Scientist: The target is an Immunity 53 family protein from Fibrella.

Target sequence: MNELQSTLQWISDWFKVNCDGDWEHENQIMIQTISNPGWLLTVDLSDTTLENIEREETFDNSETDWYFYTISEKKFTGSGDLSKLPSLLYAFQENALLSQE

Starting nanobody, numbered sequentially along the chain: EVQLVESGGGLVQPGGSLRLSCAASGRDFSSYSMGWFRQAPGKGRELVASIFASTGGIYYPDSVEGRFTISRDNAKRMVYLQMNSLRAEDTAVYYCAAVSLSSTSLNSRYWGQGTQVTVSS

Co-folded model of the target and the binder:
Amino acid sequence: MNELQSTLQWISDWFKVNCDGDWEHENQIMIQTISNPGWLLTVDLSDTTLENIEREETFDNSETDWYFYTISEKKFTGSGDLSKLPSLLYAFQENALLSQE
Amino acid sequence: EVQLVESGGGLVQPGGSLRLSCAASGRDFSSYSMGWFRQAPGKGRELVASIFASTGGIYYPDSVEGRFTISRDNAKRMVYLQMNSLRAEDTAVYYCAAVSLSSTSLNSRYWGQGTQVTVSS
């Protein structure tokens, strides 16, 4: 299984572990395009082990080589250029695995 | 699978410096994201530095920003934590941690055994 496939499986399993019959109705993972152009990834973290993380990272090399994400207020919010969707997914997983709990 | 061994801890006066090292063994070191955590007596583990494999991004919490520096040497399979301007509240056991993006396990975080840092006047 390649790295992206593994990350997608990890994210799926993480979401599943948080499902209790109610949580998944109010909490979502969303991927959408934005007008830069680019990608936006959001992950709701309320009532998960990750909800108290506070963090951010910014990288801005050029109009076609950038990303930014924050984790605050019980939400991961990340954006990046059109090549950065895998990077945003990896950043979420890495933060979840390396964050203080 | 990776094995981690920390070294470089010790006793130091406030304002002093220490450099911690983490030797890693196992395959694919360059694909692991690395972090340093610390644990004071009676407290949980606190992340104090990380360097991501995916982006190379480096993170420090406000409590150590400007004082601690994480770095890695993939050829030597080493991660370092340079700690400057040490304070009494930095006293803790420091742990090296590794995570892999190629694992689907929710517990794919590996720990070393830790090294004690004591900052005392």

All structures and binding outcomes here are computed predictions, not measurements.

The first variant pairs G57->S with R109->Y. The binder's G57 grazes the target's E57, while R109 hydrogen-bonds to the target's L97 backbone and forms a salt bridge with E101. If built, would it beat the starting design, our reference?

Colleague: Probably not; it is predicted to fall far short, with no reliable pose. Tyrosine cannot form that salt bridge, and serine may strain a loop suited to glycine, but the two effects can't be separated.

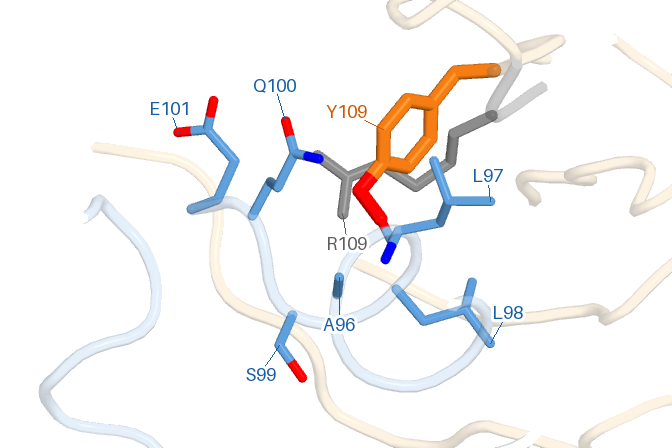
R109->Y near target residues L97 and E101, with the old side chain gray, the new one orange and the target's residues blue. These views use one predicted model apiece and draw its polar contacts as dashes; the text follows the consensus of the predictions, so the two can differ.

Scientist: In CDR2, S54 lies against the target's Y90 and hydrogen-bonds to E94 through both backbone and side chain. Is S54->P a tighter or looser binder than the reference?

Colleague: Far looser, by prediction, and its placement is uncertain. Proline has neither a backbone NH nor a hydroxyl, so it probably forfeits both bonds to E94.

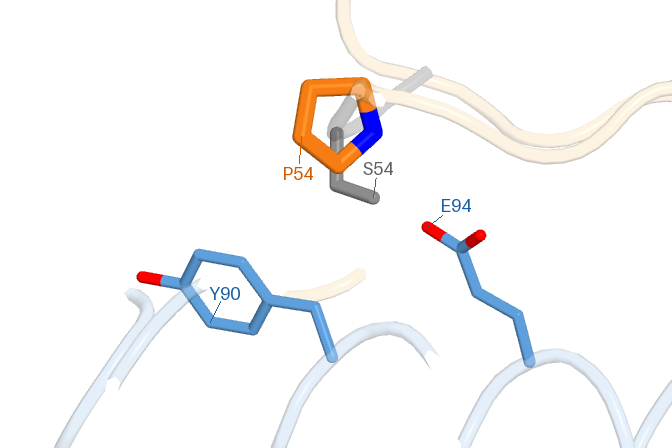
S54->P with the target's Y90 and E94.

Scientist: G35 in CDR1 only brushes the target's L98. Does G35->N make the binder stickier?

Colleague: No, it is expected to be much less sticky, and no convincing complex emerges. There may be no room for a polar side chain beside that leucine.

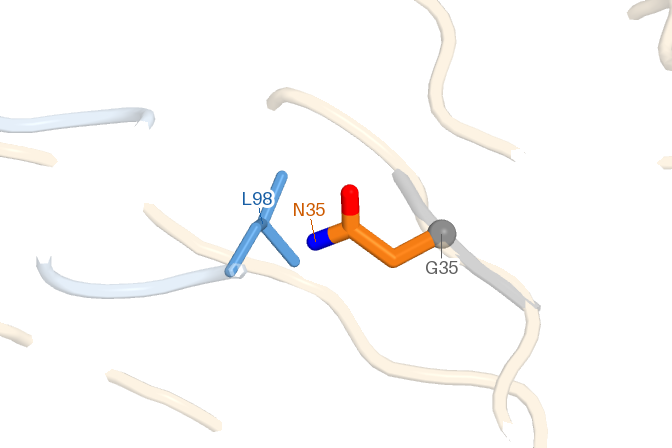
G35->N laid onto the reference pose, beside the target's L98.

Scientist: Take S100->T with S102->R in CDR3. S100 skims the target's Q93 and L97, and S102's backbone hydrogen-bonds to S6. Would this variant outdo the reference?

Colleague: Probably not; they're predicted to be even. T100 makes the same light contacts, and R102 rests against the target's E3 instead of bonding to S6, possibly an equal trade.

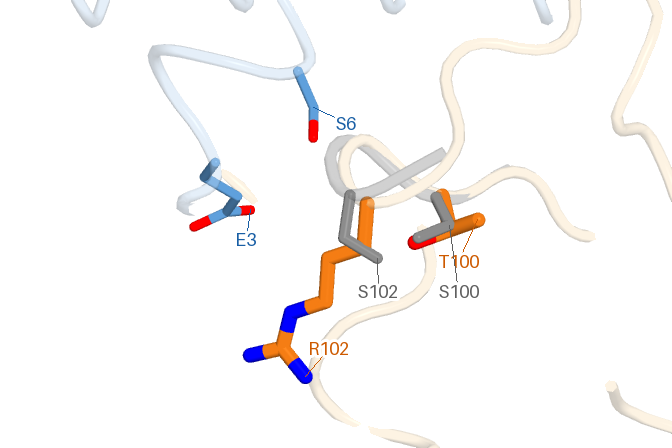
S102->R and S100->T, with the target's E3 and S6.

Scientist: The binder's L106 sits against the target's W10, D13, W14 and V17. Is L106->V tighter or looser?

Colleague: Looser in the model, with no dependable pose. Valine is shorter and likely cannot reach across this largely hydrophobic helix face.

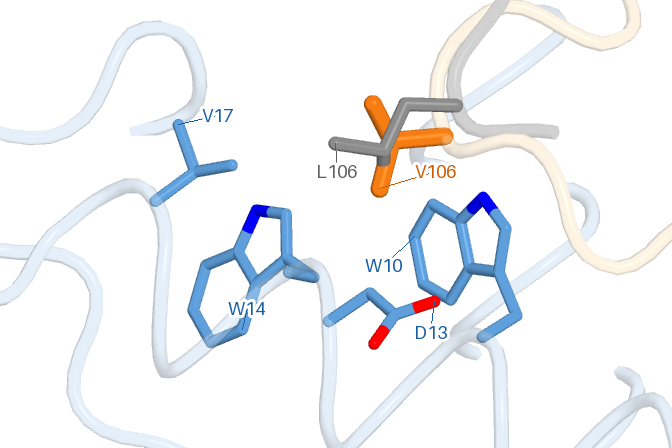
L106->V facing the target's W10, D13, W14 and V17.

Scientist: The binder's M34 and S108 barely reach the target's L98 and L97, respectively. Do M34->W and S108->Y add stickiness?

Colleague: No, the pair is predicted to be less sticky, and its docking is unclear. Position 34 usually points into a nanobody's core, where tryptophan could disturb CDR1, though either mutation may be responsible.

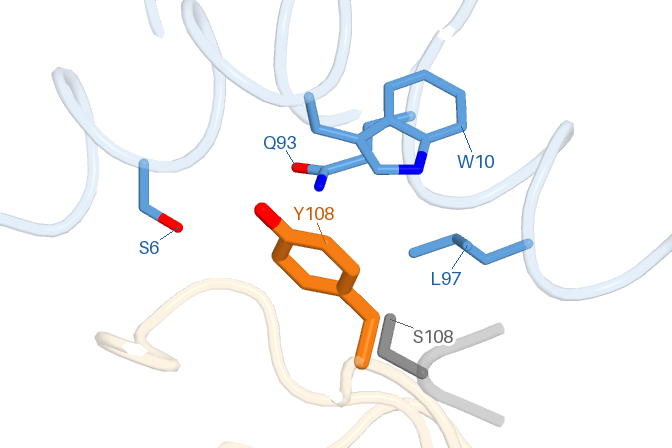
S108->Y with the target's S6, W10, Q93 and L97.

Scientist: Next are T55->Y and S100->F. The binder's T55 hydrogen-bonds to the target's E57 and leans on Y67; S100 lightly touches Q93 and L97. Would this beat the reference?

Colleague: Probably not; it is computed to bind far more weakly, without a settled pose. Either ring might crowd the interface, and tyrosine may be too long to keep threonine's bond.

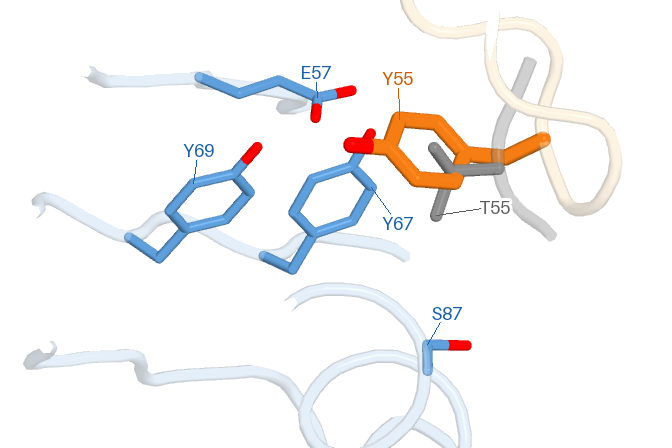
T55->Y laid onto the reference pose, near the target's E57, Y67, Y69 and S87.

Scientist: S103 in CDR3 makes only glancing contact with the target's S6, W10 and Q93. Tighter or looser with S103->N?

Colleague: Neither; predicted affinity matches the reference. Asparagine still brushes W10 and Q93, so this spot seems to tolerate another small polar residue.

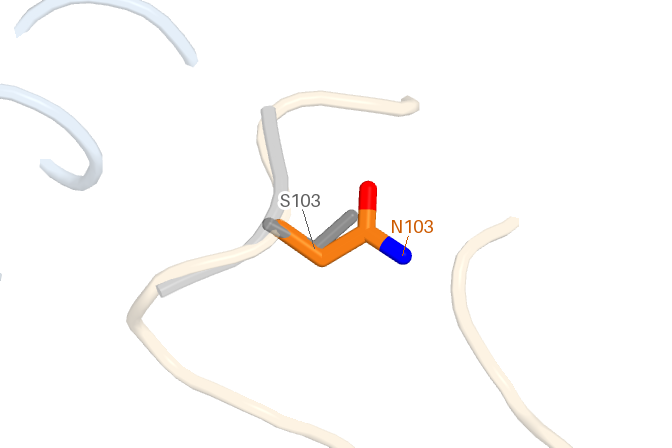
S103->N, with no target residue close enough to draw.

Scientist: The binder's S105 has a backbone hydrogen bond to the target's W10. Does S105->I make it stickier?

Colleague: No, less sticky, the prediction says, and the pose is in doubt. Isoleucine has the same backbone atoms, but its branched bulk may shift the loop away from W10.

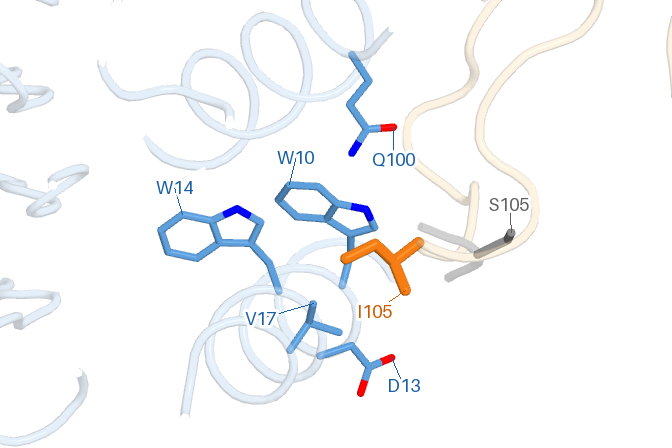
S105->I near the target's W10, D13, W14 and V17.

Scientist: Consider Y59->W with S108->F. The binder's Y59 rests on the target's R55, and S108 grazes L97. Would they improve on the reference?

Colleague: Probably not; the model has them level. W59 still lies on R55, as suits an aromatic ring beside arginine, and F108 finds no consistent partner. The binder's S102 and T104 lose contacts with the S6 and Q9 region, apparently at little net cost.

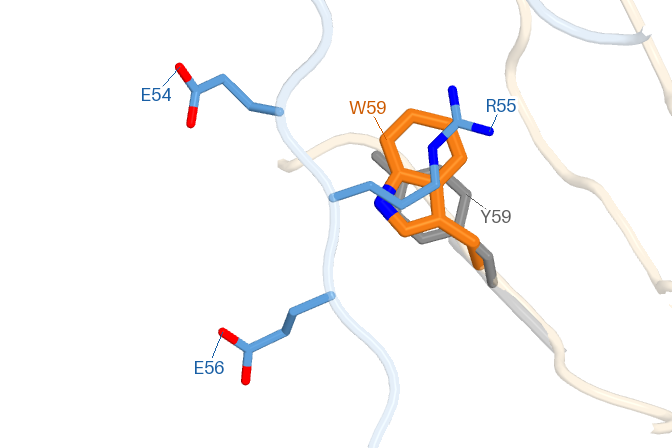
Y59->W beside the target's E54, R55 and E56.

Scientist: I58 in CDR2 has no lasting contact with the target. Is I58->F tighter or looser?

Colleague: Neither; the expected affinity is about the same. The ring just skims the target's E57, probably too little to matter.

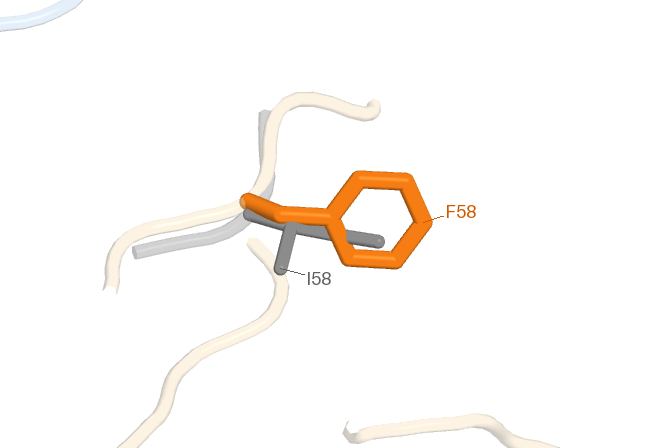
I58->F, with no target residue near enough to show.

Scientist: F52 in CDR2 presses against the target's E94, N95 and L98. Does F52->L make the binder stickier?

Colleague: Yes, much stickier by prediction, and it becomes the reference. L52 nestles against A91 and E94. The binder's L47 now meets R55, Y59 hydrogen-bonds to the E54 backbone and R109 to the S99 backbone, while S102 and T104 give up contacts with S6 and Q9. The smaller side chain plausibly lets the binder seat better against this helix.

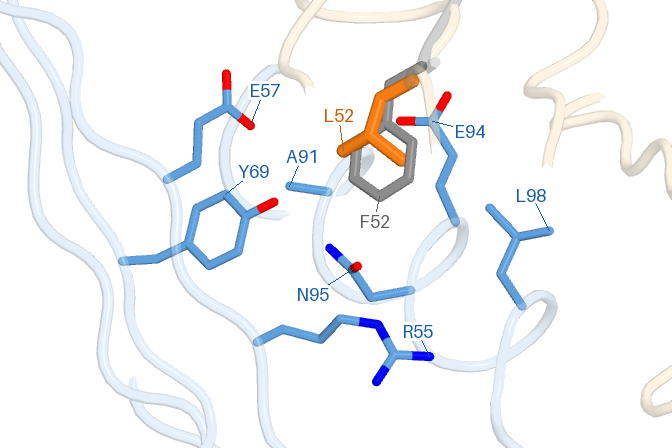
F52->L among the target's R55, A91, E94, N95 and L98.

Scientist: Now S33->T with S50->A. The binder's S33 touches and hydrogen-bonds to the target's E94, and S50 brushes L98. Would this beat the new reference?

Colleague: Probably not; it is predicted to fall well short. Yet T33 keeps the bond and also reaches L98, which A50 still brushes. The binder's L47 leaves R55, and R109 shifts from S99 and E101 toward L98 and Q100. These contacts don't clearly explain so large a drop.

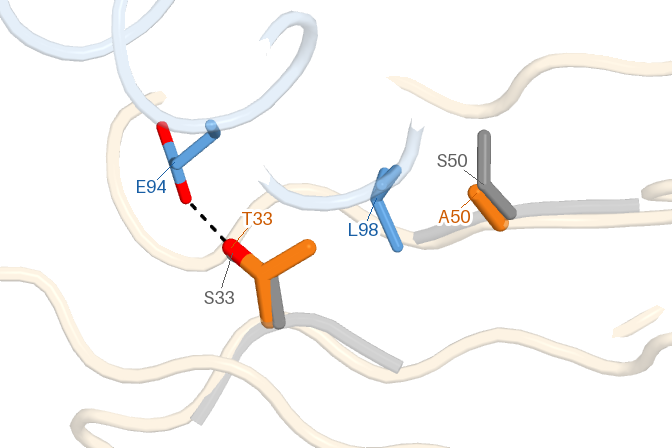
S33->T and S50->A with the target's E94 and L98.

Scientist: The binder's R109 hydrogen-bonds to the target's L97 and S99 backbones and pairs with E101. Is R109->K tighter or looser?

Colleague: Neither; computed affinity stays about level. Lysine keeps the L97 bond and lies against L98, but loses the S99 bond and the salt bridge. Elsewhere, the binder's L101 gains a backbone bond to Q93, and L47 leaves R55. The E101 salt bridge therefore looks dispensable.

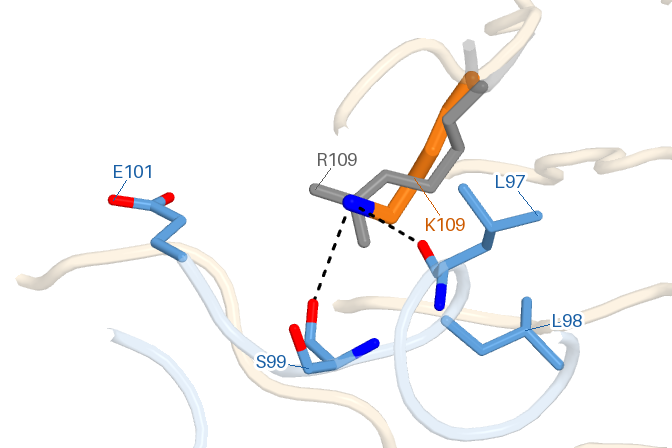
R109->K near the target's L97, L98, S99 and E101.

Scientist: A53 in CDR2 bonds to the target's E94 through its backbone. Does A53->Y add stickiness?

Colleague: Yes, it is predicted to be stickier and takes over as the reference. Y53 keeps that bond, and also lies against the target's E3 and hydrogen-bonds to it. The binder's L101 leaves E3 but gains backbone bonds to S6 and Q93. Tyrosine's length and hydroxyl probably let CDR2 engage a second helix.

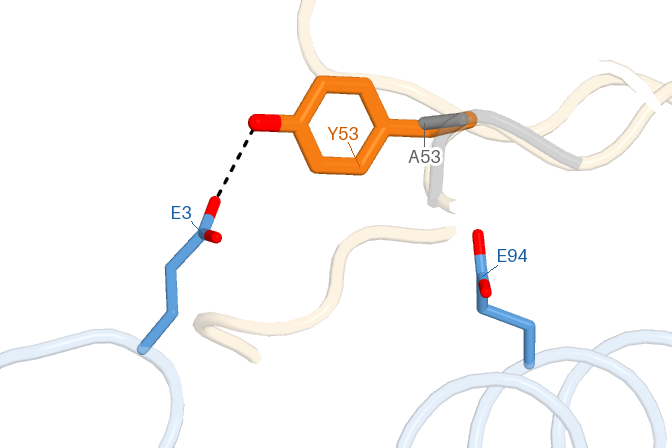
A53->Y with the target's E3 and E94.

Scientist: What about S54->D with Y59->S? The binder's S54 contacts the target's Y90 and bonds to E94; Y59 covers E54 and R55 and bonds to the E54 backbone. Would this surpass the reference?

Colleague: Probably not; predicted binding is far weaker, with no trustworthy pose. Aspartate could be repelled by E94, and serine removes the ring from R55. Either or both may matter.

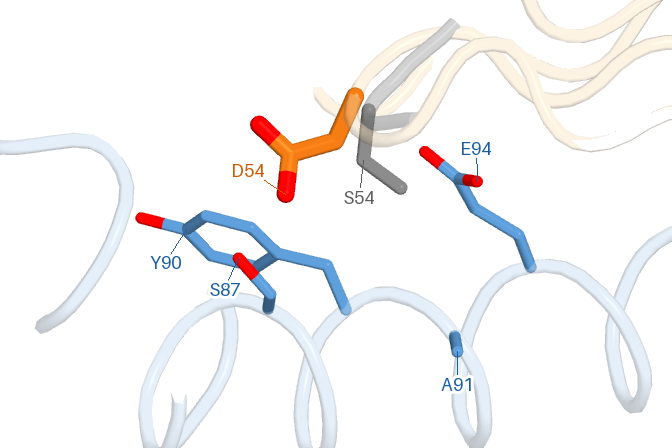
S54->D near the target's S87, Y90, A91 and E94.

Scientist: Take L101->I with S102->R. The binder's L101 sits on the target's Y90, Q93 and E94, with backbone bonds to S6 and Q93, while S102 grazes S6. Tighter or looser?

Colleague: Tighter in the model, so both mutations carry forward. I101 keeps that packing and the S6 bond, drops the Q93 bond and adds contact with E3. R102 forms a salt bridge with E3. The binder's T104 returns to S6, while R109 packs less on L97. The charge pairing may help, but S102->R brought no gain earlier alongside S100->T, and neither mutation is tested alone.

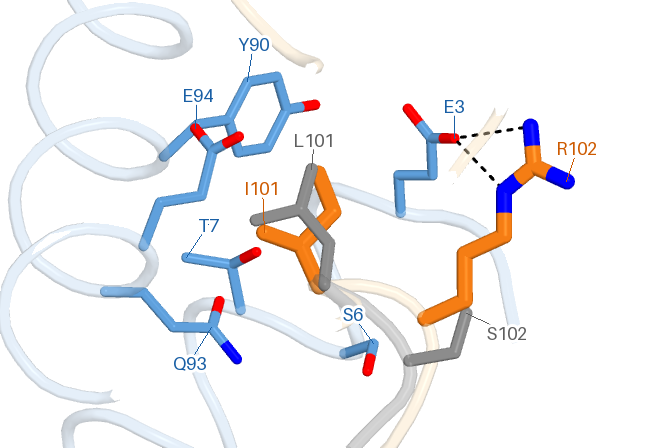
L101->I and S102->R with the target's E3, S6, Y90, Q93 and E94.

Scientist: Which design comes out best overall?

Colleague: The one carrying F52->L, A53->Y, L101->I and S102->R. It is predicted to bind far better than the start, with a confidently modelled interface.

Its sequence: EVQLVESGGGLVQPGGSLRLSCAASGRDFSSYSMGWFRQAPGKGRELVASILYSTGGIYYPDSVEGRFTISRDNAKRMVYLQMNSLRAEDTAVYYCAAVSIRSTSLNSRYWGQGTQVTVSS

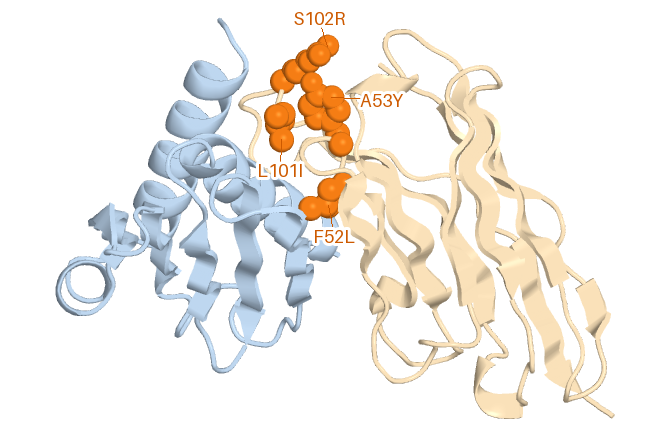
The final complex, with the target pale blue, the binder pale orange and side chains that differ from the start as orange spheres.

Scientist: So what does this target want from a binder?

Colleague: The predictions favor a grip centered on the target's E94, with serines at binder positions 33 and 54 supplying hydrogen bonds and leucine preferred to phenylalanine at 52. The target's E3 suits tyrosine at 53, and possibly arginine at 102 next to isoleucine at 101.

They also favor leucine at 106 for the W10, W14 and V17 patch, serine at 105, an aromatic ring at 59 against R55, and arginine or lysine at 109 to bond with the L97 backbone. The binder's T55 contacts E57 and Y67, while its F37 and V99 cover L98.

Avoid proline at 54, asparagine at 35, isoleucine at 105 and valine at 106. Aspartate at 54, large rings at 34, 55 or 100, and the other mutations from losing pairs are suspect, though none is isolated. The substitutions at peripheral positions 58 and 103 make no predicted difference.